The target here is a TonB C-terminal domain-containing protein from a Gemmatimonadales bacterium. In Gram-negative bacteria, TonB proteins help pass energy from the inner membrane to transporters in the outer membrane. The binder is a nanobody, a single antibody domain of 118 residues. All structures and outcomes below were computed, not measured, so whether any of these designs truly binds is unknown.

Target sequence: MGPGSGRGAGEGGAIRPPELRDLAFPFDNPPKELRGASLDVTFWVRMDGRVERYRVQPQITDRGYARKFDEVIRAFRFTPARAPDGSRIAGTTTVTFTLPGKRSS

Starting nanobody: QVQLQESGGGLVQPGGSLRLSCIASGRTSSIYIMGWFRQVPGKERTFVSGITWRGGAAYYVNSVKGRFTISRDRAKNTVYLQMNSLKPEDTAVYYCAAKTTYESSAYWGQGTQVTVSS

The two are predicted to dock like this:
């Protein structure tokens, strides 16, 4: 597990993960192979709430979409992770995006 | 301006379900994203789920993944949050939020209380 992901133990004073601060515009017009897909995006979030890096599962193979996705994801802002004593630390969190499949009602 | 009104909160037992609704009114034509946040007294309001208005792309905080489903009805200017398998830690005031293309700040509703207790 990466840094900041250890809170599954349920221990008192656990690390609190980063949380999205505001609504973020994820992306539109996915390529056909990603329609209806669920993307798990793990963010490594700095103490100032900015995205240091991220990982996407499954990988995006369409180069154009990957470039657009990267631009959007880098604009996300989070509250920083918190140590048990309340201090700001770097941390990780995962957000799941469900892309539209076919247009439905 | 945009006004948001939530409904659907209530008291439910663990394992139960609730469906929240949020109706947008006013100058709604430029809304491009809506979503839900929740707040427990004494803590910061935290993100739950969001959905893009045109494309319908949805996203969720990990703690509600697989249990909550966000959806929208563009004809009714309404976003929904279907909450299943509710747990006591889901107890909070749930706020609807919306953003428009011409403002950087989100609009917020007044909140609806969800209480999960036996």
């Amino acid at each position: 597990m990466g840094p900041g992901s250890g809170r599954g133990a349920g221990e008192g004073g656990a690390i609190r993960p980063p949380e999205l601060r505001d609504l973020a515009f994820p992306f539109d017009n996915p390529p056909k192979e990603l329609r209806g897909a669920s993307l798990d995006v793990t963010f490594w979030v700095r103490m100032d709430g900015r995205v240091e890096r991220y990982r996407v599962q499954p990988q995006i193979t369409d180069r154009g979409y990957a470039r657009k996705f990267d631009e959007v994801i880098r604009a996300f802002r989070f509250t920083p992770a918190r140590a048990p004593d309340g201090s700001r630390i770097a941390g990780t969190t995962t957000v799941t995006f469900t892309l539209p499949g076919k247009r439905s009602s | 301006q945009v006004q948001l009104q939530e409904s659907g909160g209530g008291l439910v037992q663990p394992g139960g379900s609730l469906r929240l609704s949020c109706i947008a009114s006013g100058r709604t034509s430029s809304i491009y994203i809506m979503g839900w946040f929740r707040q427990v007294p004494g803590k910061e309001r935290t993100f739950v789920s969001g959905i893009t208005w045109r494309g319908g792309a949805a996203y969720y905080v990990n703690s509600v993944k697989g249990r909550f489903t966000i959806s929208r009805d563009r004809a009714k200017n309404t976003v929904y949050l279907q909450m299943n398998s509710l747990k006591p830690e889901d107890t909070a005031v749930y706020y609807c939020a919306a953003k428009t293309t011409y403002e950087s700040s989100a609009y917020w509703g007044q909140g609806t209380q969800v209480t999960v207790s036996s």

Both chains are numbered sequentially from their first residue. In the model, the starting nanobody sat against two features of the target. One was a loop running from Glu19 to Pro30, rich in nonpolar side chains such as Leu20, Leu23, Phe25 and Pro26. The other was the strand from Thr94 to Leu99. The binder's Ala58 and Tyr60 paired with that strand through their backbones, hydrogen bonding to the backbones of Thr98 and Thr96. Around this pairing, the binder's Ile33, Phe37, Phe47 and Tyr59 covered nonpolar parts of the target. At the edges, two binder lysines made salt bridges: Lys65 with target Asp40, and Lys99 with target Asp22.

Each variant below was built on the running best, which at first was the starting design.

## Variant 1: I33A

The change I33A, in CDR1, was disfavored by the calculation, and the starting design remained the running best. Ile33 had rested against the target's Leu23 and Phe25. Ala33 kept only Leu23, and the binder's neighboring Thr52 also lost its contact with Phe25. The likely reason is size: alanine offers less nonpolar surface to cover this part of the loop.

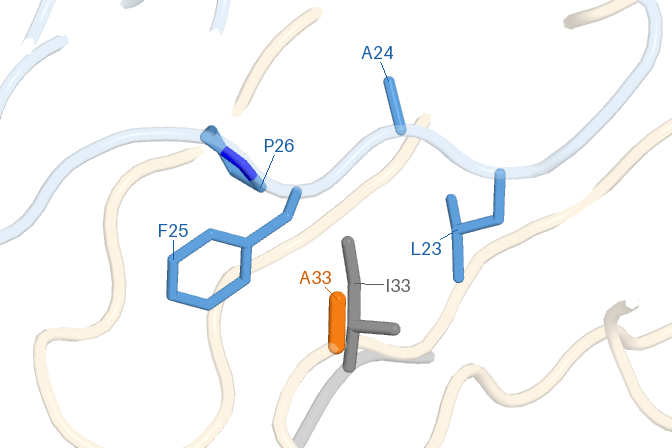
Close-up of I33A, with the old side chain in gray, the new one in orange, and target residues Leu23, Ala24, Phe25 and Pro26 in blue. The close-ups each come from a single predicted structure, whose polar contacts are dashed; some don't hold up in repeat predictions, and the text doesn't count them.

## Variant 2: I33W

Here the same CDR1 residue became much larger. With I33W, predicted affinity was far lower, so the running best stood. The contacts of Ile33 with target Leu23 and Phe25 were not reliably replaced, because the model could not settle on a position for Trp33. The bulky double ring was probably too big for the space that isoleucine had filled.

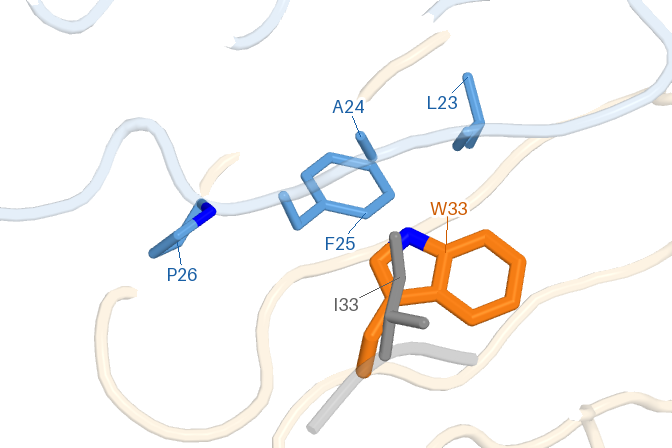
Close-up of I33W near target residues Leu23, Ala24, Phe25 and Pro26.

## Variant 3: A57H and A58Q

This variant made two neighboring changes in CDR2, A57H and A58Q, and came out behind in the prediction. The running best was kept. Ala57 had touched the target's Pro100, while Ala58 had held the strand through its backbone bond to Thr98. Neither new side chain was placed with confidence. Two larger, polar side chains may have suited this nonpolar edge poorly, but the pair cannot show which one did the harm.

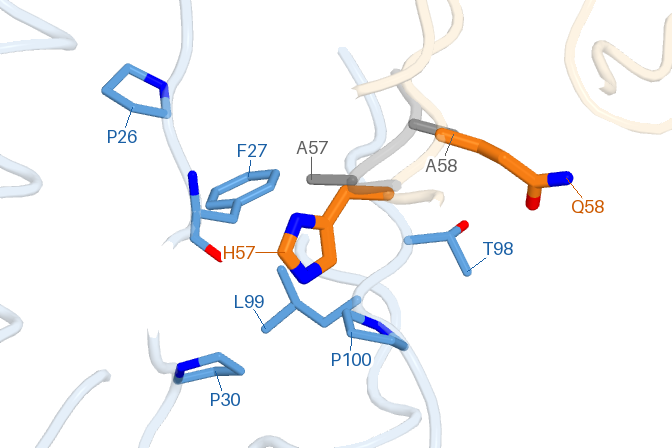
Close-up of A57H and A58Q near target residues Pro26, Phe27, Pro30, Thr98, Leu99 and Pro100.

## Variant 4: Y102I and E103D

Two CDR3 changes, Y102I and E103D, left the prediction about level, and the running best was not replaced. Neither residue had a lasting contact with the target before the changes, and neither gained one. That absence is probably why so little shifted.

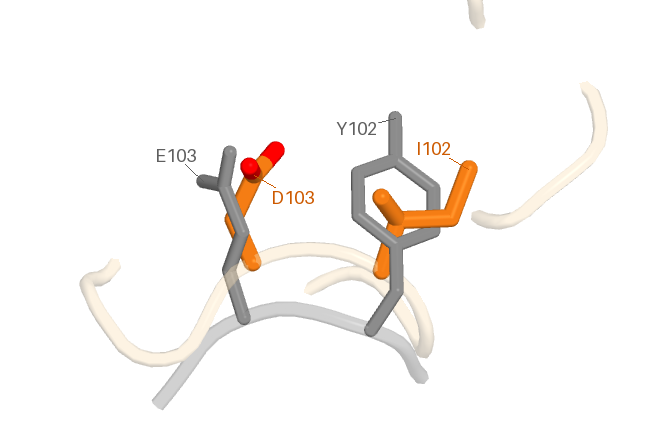
Close-up of Y102I and E103D, with no target residue near enough to be drawn.

## Variant 5: E103S and A106L

Another CDR3 pair, E103S and A106L, was favored by the calculation and became the running best. Ala106 had only grazed target Asp22, whereas Leu106 lay against Leu23, and the binder's Phe47 now reached Leu23 too. There were losses: Lys65 gave up its hydrogen bond to Thr96, and Lys99 its packing on Leu23. Residue 103 had no steady contact either way. The added nonpolar contact at 106 is a plausible reason for the gain, though the two changes were not tested apart.

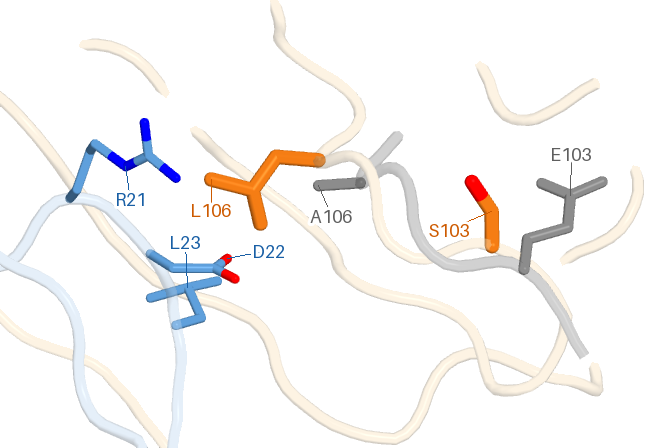
Close-up of E103S and A106L near target residues Arg21, Asp22 and Leu23.

## Variant 6: G35F

The change G35F, in CDR1, was strongly disfavored by the calculation, and variant 5 stayed the running best. Gly35 had made only a glancing contact with the target's Leu23. Phe35 found no dependable position. Glycine has no side chain, so there was probably little room for a ring here.

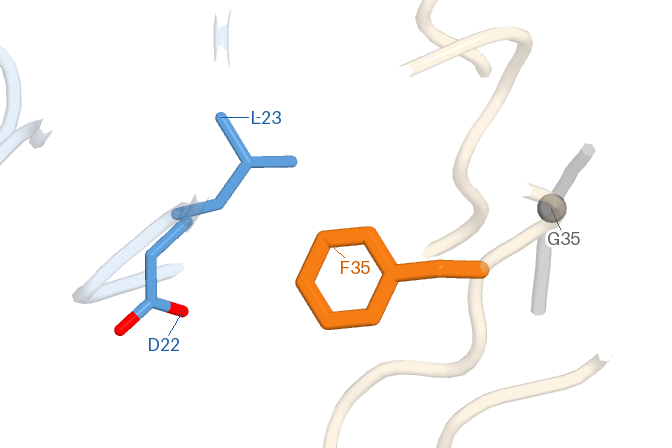
Close-up of G35F near target residues Asp22 and Leu23.

## Variant 7: T52H and L106Y

This variant joined T52H in CDR2 with L106Y in CDR3. It was predicted to bind much more weakly, and the running best held. Thr52 had contacted target Phe25 and Asp28, with a hydrogen bond to Asp28, and Leu106 had covered Leu23. Both replacements were placed without confidence, so those contacts could not be counted on. Both new side chains are larger rings, which may have fitted badly, but the blame cannot be divided between them.

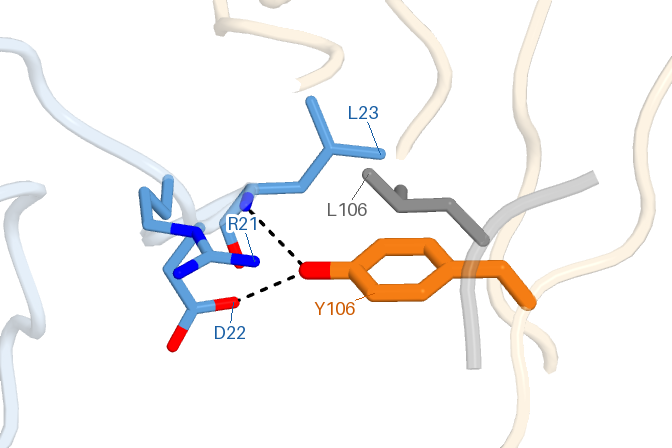
Close-up of L106Y near target residues Arg21, Asp22 and Leu23.

## Variant 8: K99L

With K99L in CDR3, predicted affinity was lower, and the running best was unchanged. Lys99 had formed a salt bridge with the target's Asp22; Leu99 merely brushed Leu23. A second salt bridge, between the binder's Glu44 and the target's Arg82, also disappeared. An uncharged leucine cannot answer the negative charge of Asp22, which probably accounts for at least part of the drop.

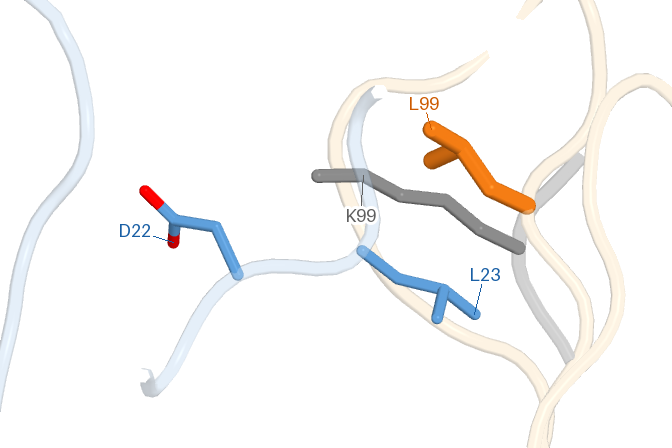
Close-up of K99L near target residues Asp22 and Leu23.

## Variant 9: G35Y

Tyrosine now took the CDR1 position where phenylalanine had been tried. G35Y came out far behind in the prediction, leaving the running best in place. As before, Gly35's light touch on target Leu23 gave way to a ring the model could not place securely. Adding a hydroxyl did not rescue the ring, which fits the idea that bulk was the problem.

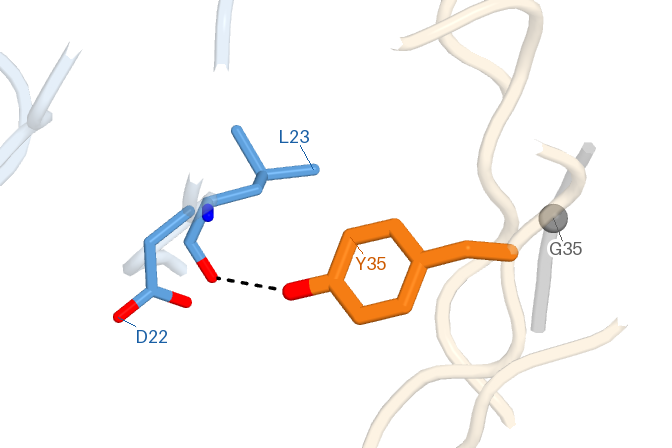
Close-up of G35Y near target residues Asp22 and Leu23.

## Variant 10: G55A

The change G55A, in CDR2, made almost no difference to predicted affinity, and the running best was kept. Gly55 had skimmed the target's Asp28 and Pro100, and Ala55 settled against Pro100. One small methyl group probably adds too little surface to matter much.

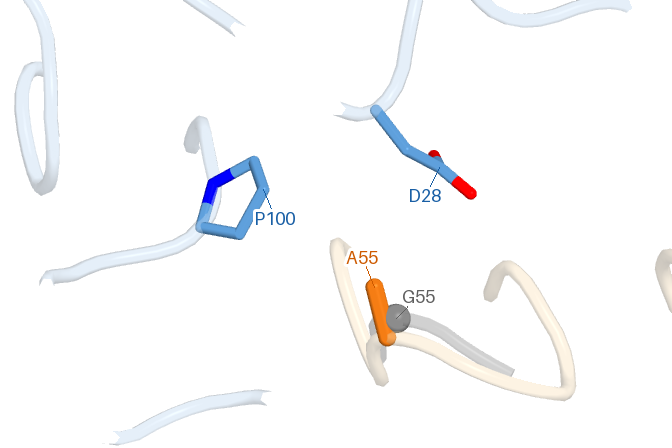
Close-up of G55A near target residues Asp28 and Pro100.

## Variant 11: Y32M and Y59L

Y32M in CDR1 and Y59L in CDR2 were made together. The variant was predicted to bind more tightly and became the running best. Residue 32 had no steady target contact before or after. Tyr59 had packed on Val95 and Phe97 and hydrogen bonded to the backbone of Ala24; Leu59 lost that bond but added Phe25 to its packing. Lys99 regained Leu23, while the salt bridge from Glu44 to target Arg82 was lost. A fully nonpolar side chain may suit this greasy patch better, but this pair alone does not prove it.

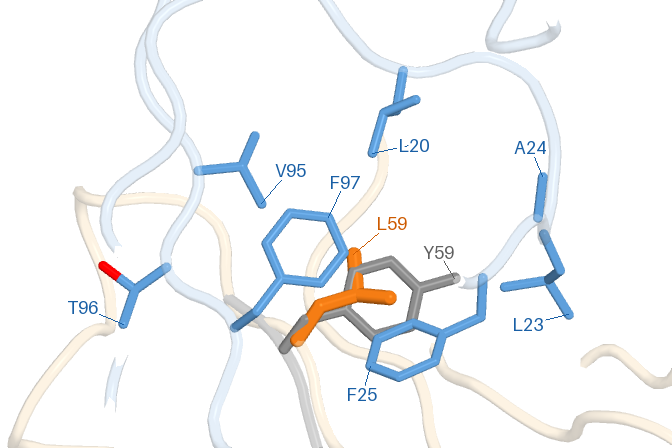
Close-up of Y59L near target residues Leu20, Leu23, Ala24, Phe25, Val95, Thr96 and Phe97.

## Variant 12: A57I

The single CDR2 change A57I came out ahead in the prediction and replaced the running best. The contacts do not readily explain why. Ala57 had packed on the target's Phe25 and Pro100, while Ile57 made only light touches, spread from Pro26 to Asp28 and across Phe97, Thr98 and Pro100. Elsewhere, Ile33 lost Ala24 and Lys99 lost Leu23.

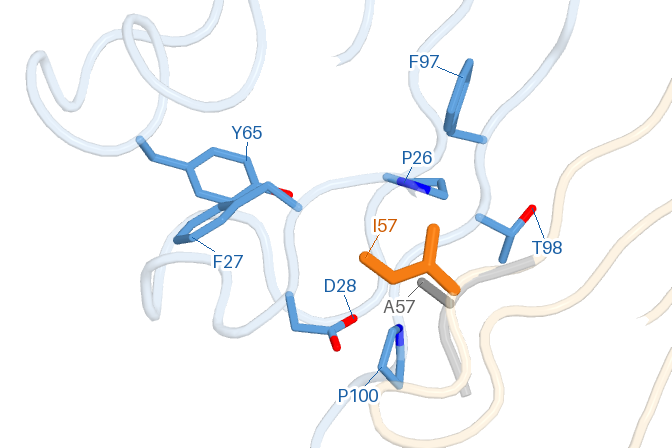
Close-up of A57I near target residues Pro26, Phe27, Asp28, Tyr65, Phe97, Thr98 and Pro100.

## Variant 13: I57H

I57H put histidine at the same CDR2 position, and the calculation strongly disfavored it. The running best stayed. The contact picture alone would mislead here: His57 packed on target Phe27 and Pro100 more firmly than Ile57 had touched them, and the salt bridge from Glu44 to Arg82 returned. Histidine's polarity may be costly in this largely nonpolar spot.

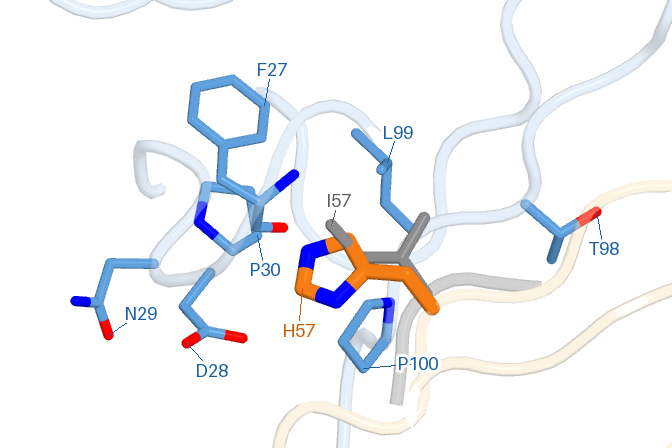
Close-up of I57H near target residues Phe27, Asp28, Asn29, Pro30, Thr98, Leu99 and Pro100.

## Variant 14: G56Y and I57K

Two adjacent CDR2 changes, G56Y and I57K, gave a much lower predicted affinity, so the running best remained. Gly56 had lightly touched target Thr98 and Pro100, beside the broad, light contacts of Ile57. Neither Tyr56 nor Lys57 was modelled in a trustworthy position. A bulky ring and a charged chain are both plausible causes, and this variant does not separate them.

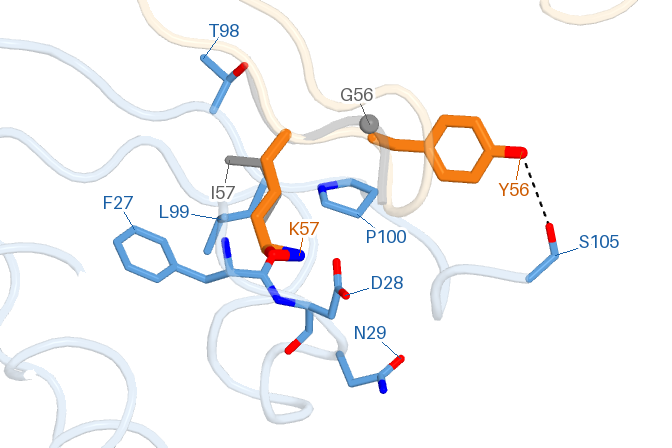
Close-up of G56Y and I57K near target residues Phe27, Asp28, Asn29, Thr98, Leu99, Pro100 and Ser105.

## Variant 15: G55N

G55N, in CDR2, was favored by the calculation and became the running best. Where Gly55 had only skimmed Asp28 and Pro100, the side chain of Asn55 hydrogen bonded to the backbone of target Phe27 and to Asn29. In CDR1, Met32 now rested on Pro26, and Ile33 on Ala24 and Pro26. The polar amide of asparagine probably helped by bonding with a polar stretch of the loop.

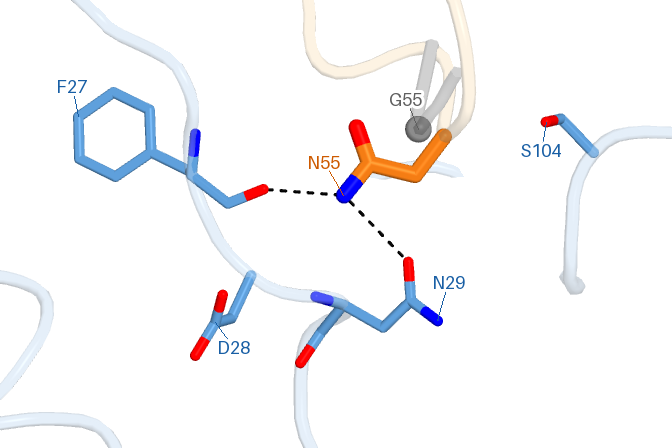
Close-up of G55N near target residues Phe27, Asp28, Asn29 and Ser104.

## Variant 16: L59Y

This change, L59Y, returned CDR2 residue 59 to its original tyrosine. It was predicted to bind far more weakly, and the running best was retained. Leu59 had packed on target Phe25, Phe76, Val95 and Phe97. Tyr59 recovered the hydrogen bond to the backbone of Ala24 but kept only Val95 and Phe97, while Ile33 lost Pro26 and Phe47 lost Phe25. The one regained bond apparently did not repay the lost nonpolar contact.

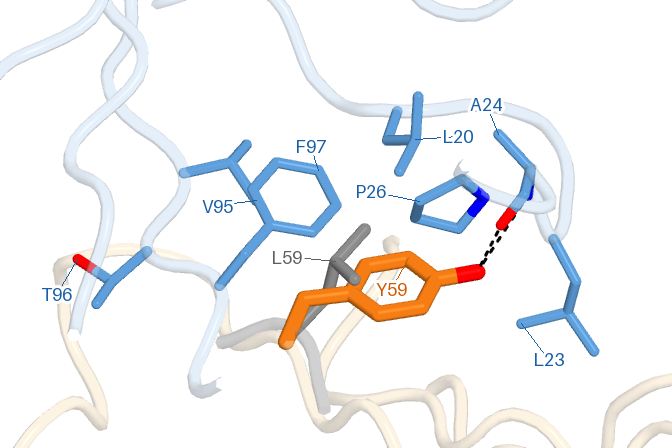
Close-up of L59Y near target residues Leu20, Leu23, Ala24, Pro26, Val95, Thr96 and Phe97.

## Variant 17: G50Y and I57T

G50Y and I57T, both in CDR2, together came out far behind in the prediction, and the running best stood. Tyr50 gained packing on target Leu20 and Leu23 and a hydrogen bond to the backbone of Ala24. Against that, Ile57's packing on Phe27 and Leu99 shrank to light touches from Thr57, Ile33 lost Ala24, and Phe47 lost Leu23 and Phe25. Threonine's smaller, more polar side chain may have contributed, but the changes were not separated.

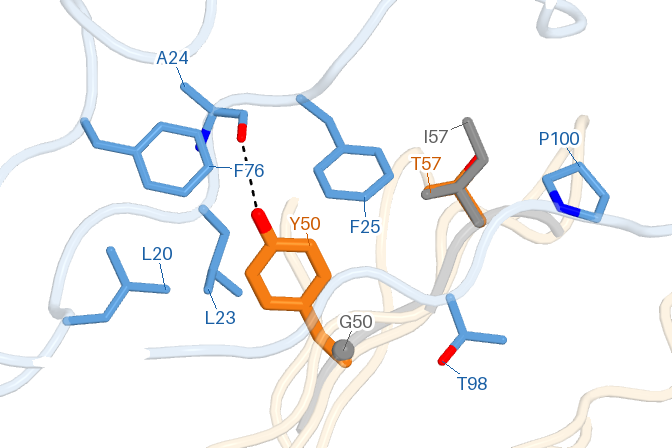
Close-up of G50Y and I57T near target residues Leu20, Leu23, Ala24, Phe25, Phe76, Thr98 and Pro100.

## The overall best design

Variant 15 was the overall best, with a predicted affinity far higher than that of the starting design. It carried Y32M, G55N, A57I, Y59L, E103S and A106L.

Best nanobody: QVQLQESGGGLVQPGGSLRLSCIASGRTSSIMIMGWFRQVPGKERTFVSGITWRNGIALYVNSVKGRFTISRDRAKNTVYLQMNSLKPEDTAVYYCAAKTTYSSSLYWGQGTQVTVSS

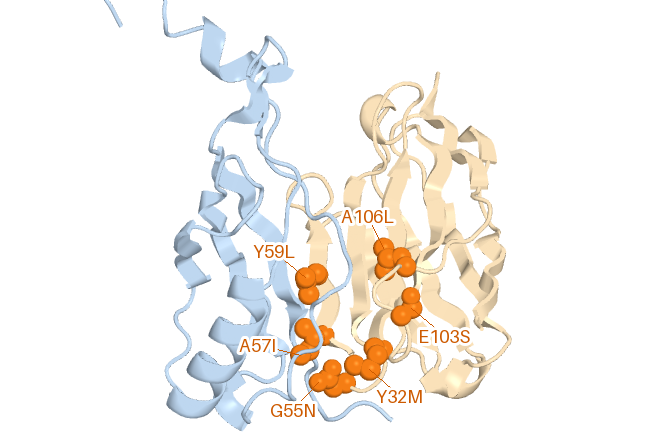
The whole final complex, with the target in pale blue, the binder in pale orange, and side chains that differ from the start as orange spheres.

## What this target wants from a binder

The predictions favor a nonpolar face against the target's Leu23 to Phe27 loop and the neighboring strand. At position 33, a mid-sized isoleucine was preferred: alanine did worse and tryptophan much worse. At 59, leucine is well supported, since going back to tyrosine cost a great deal. At 57, isoleucine beat alanine, and histidine was much worse; lysine and threonine also fared badly, though each came with another change. Leucine at 106 looks useful against Leu23, but it arrived alongside E103S.

Polar groups were favored where they had a partner. Lys99 answers Asp22, and losing it hurt. Asn55 bonds with the Phe27 to Asn29 stretch, where alanine had brought no clear gain. Lys65 pairs with Asp40, and the backbones of Ala58 and Tyr60 hold the strand; these contacts are worth keeping, although no variant tested them alone. Phe37 and Phe47 also cover the loop and were never changed.

The predictions advise against rings at position 35, where glycine was strongly preferred, and against polar side chains at 57. They also suggest caution with bulk at 50, 52 and 56, where the evidence comes only from paired changes. Finally, a new contact was no guarantee of a better prediction: His57 and Tyr50 both gained contacts in variants that fell far behind.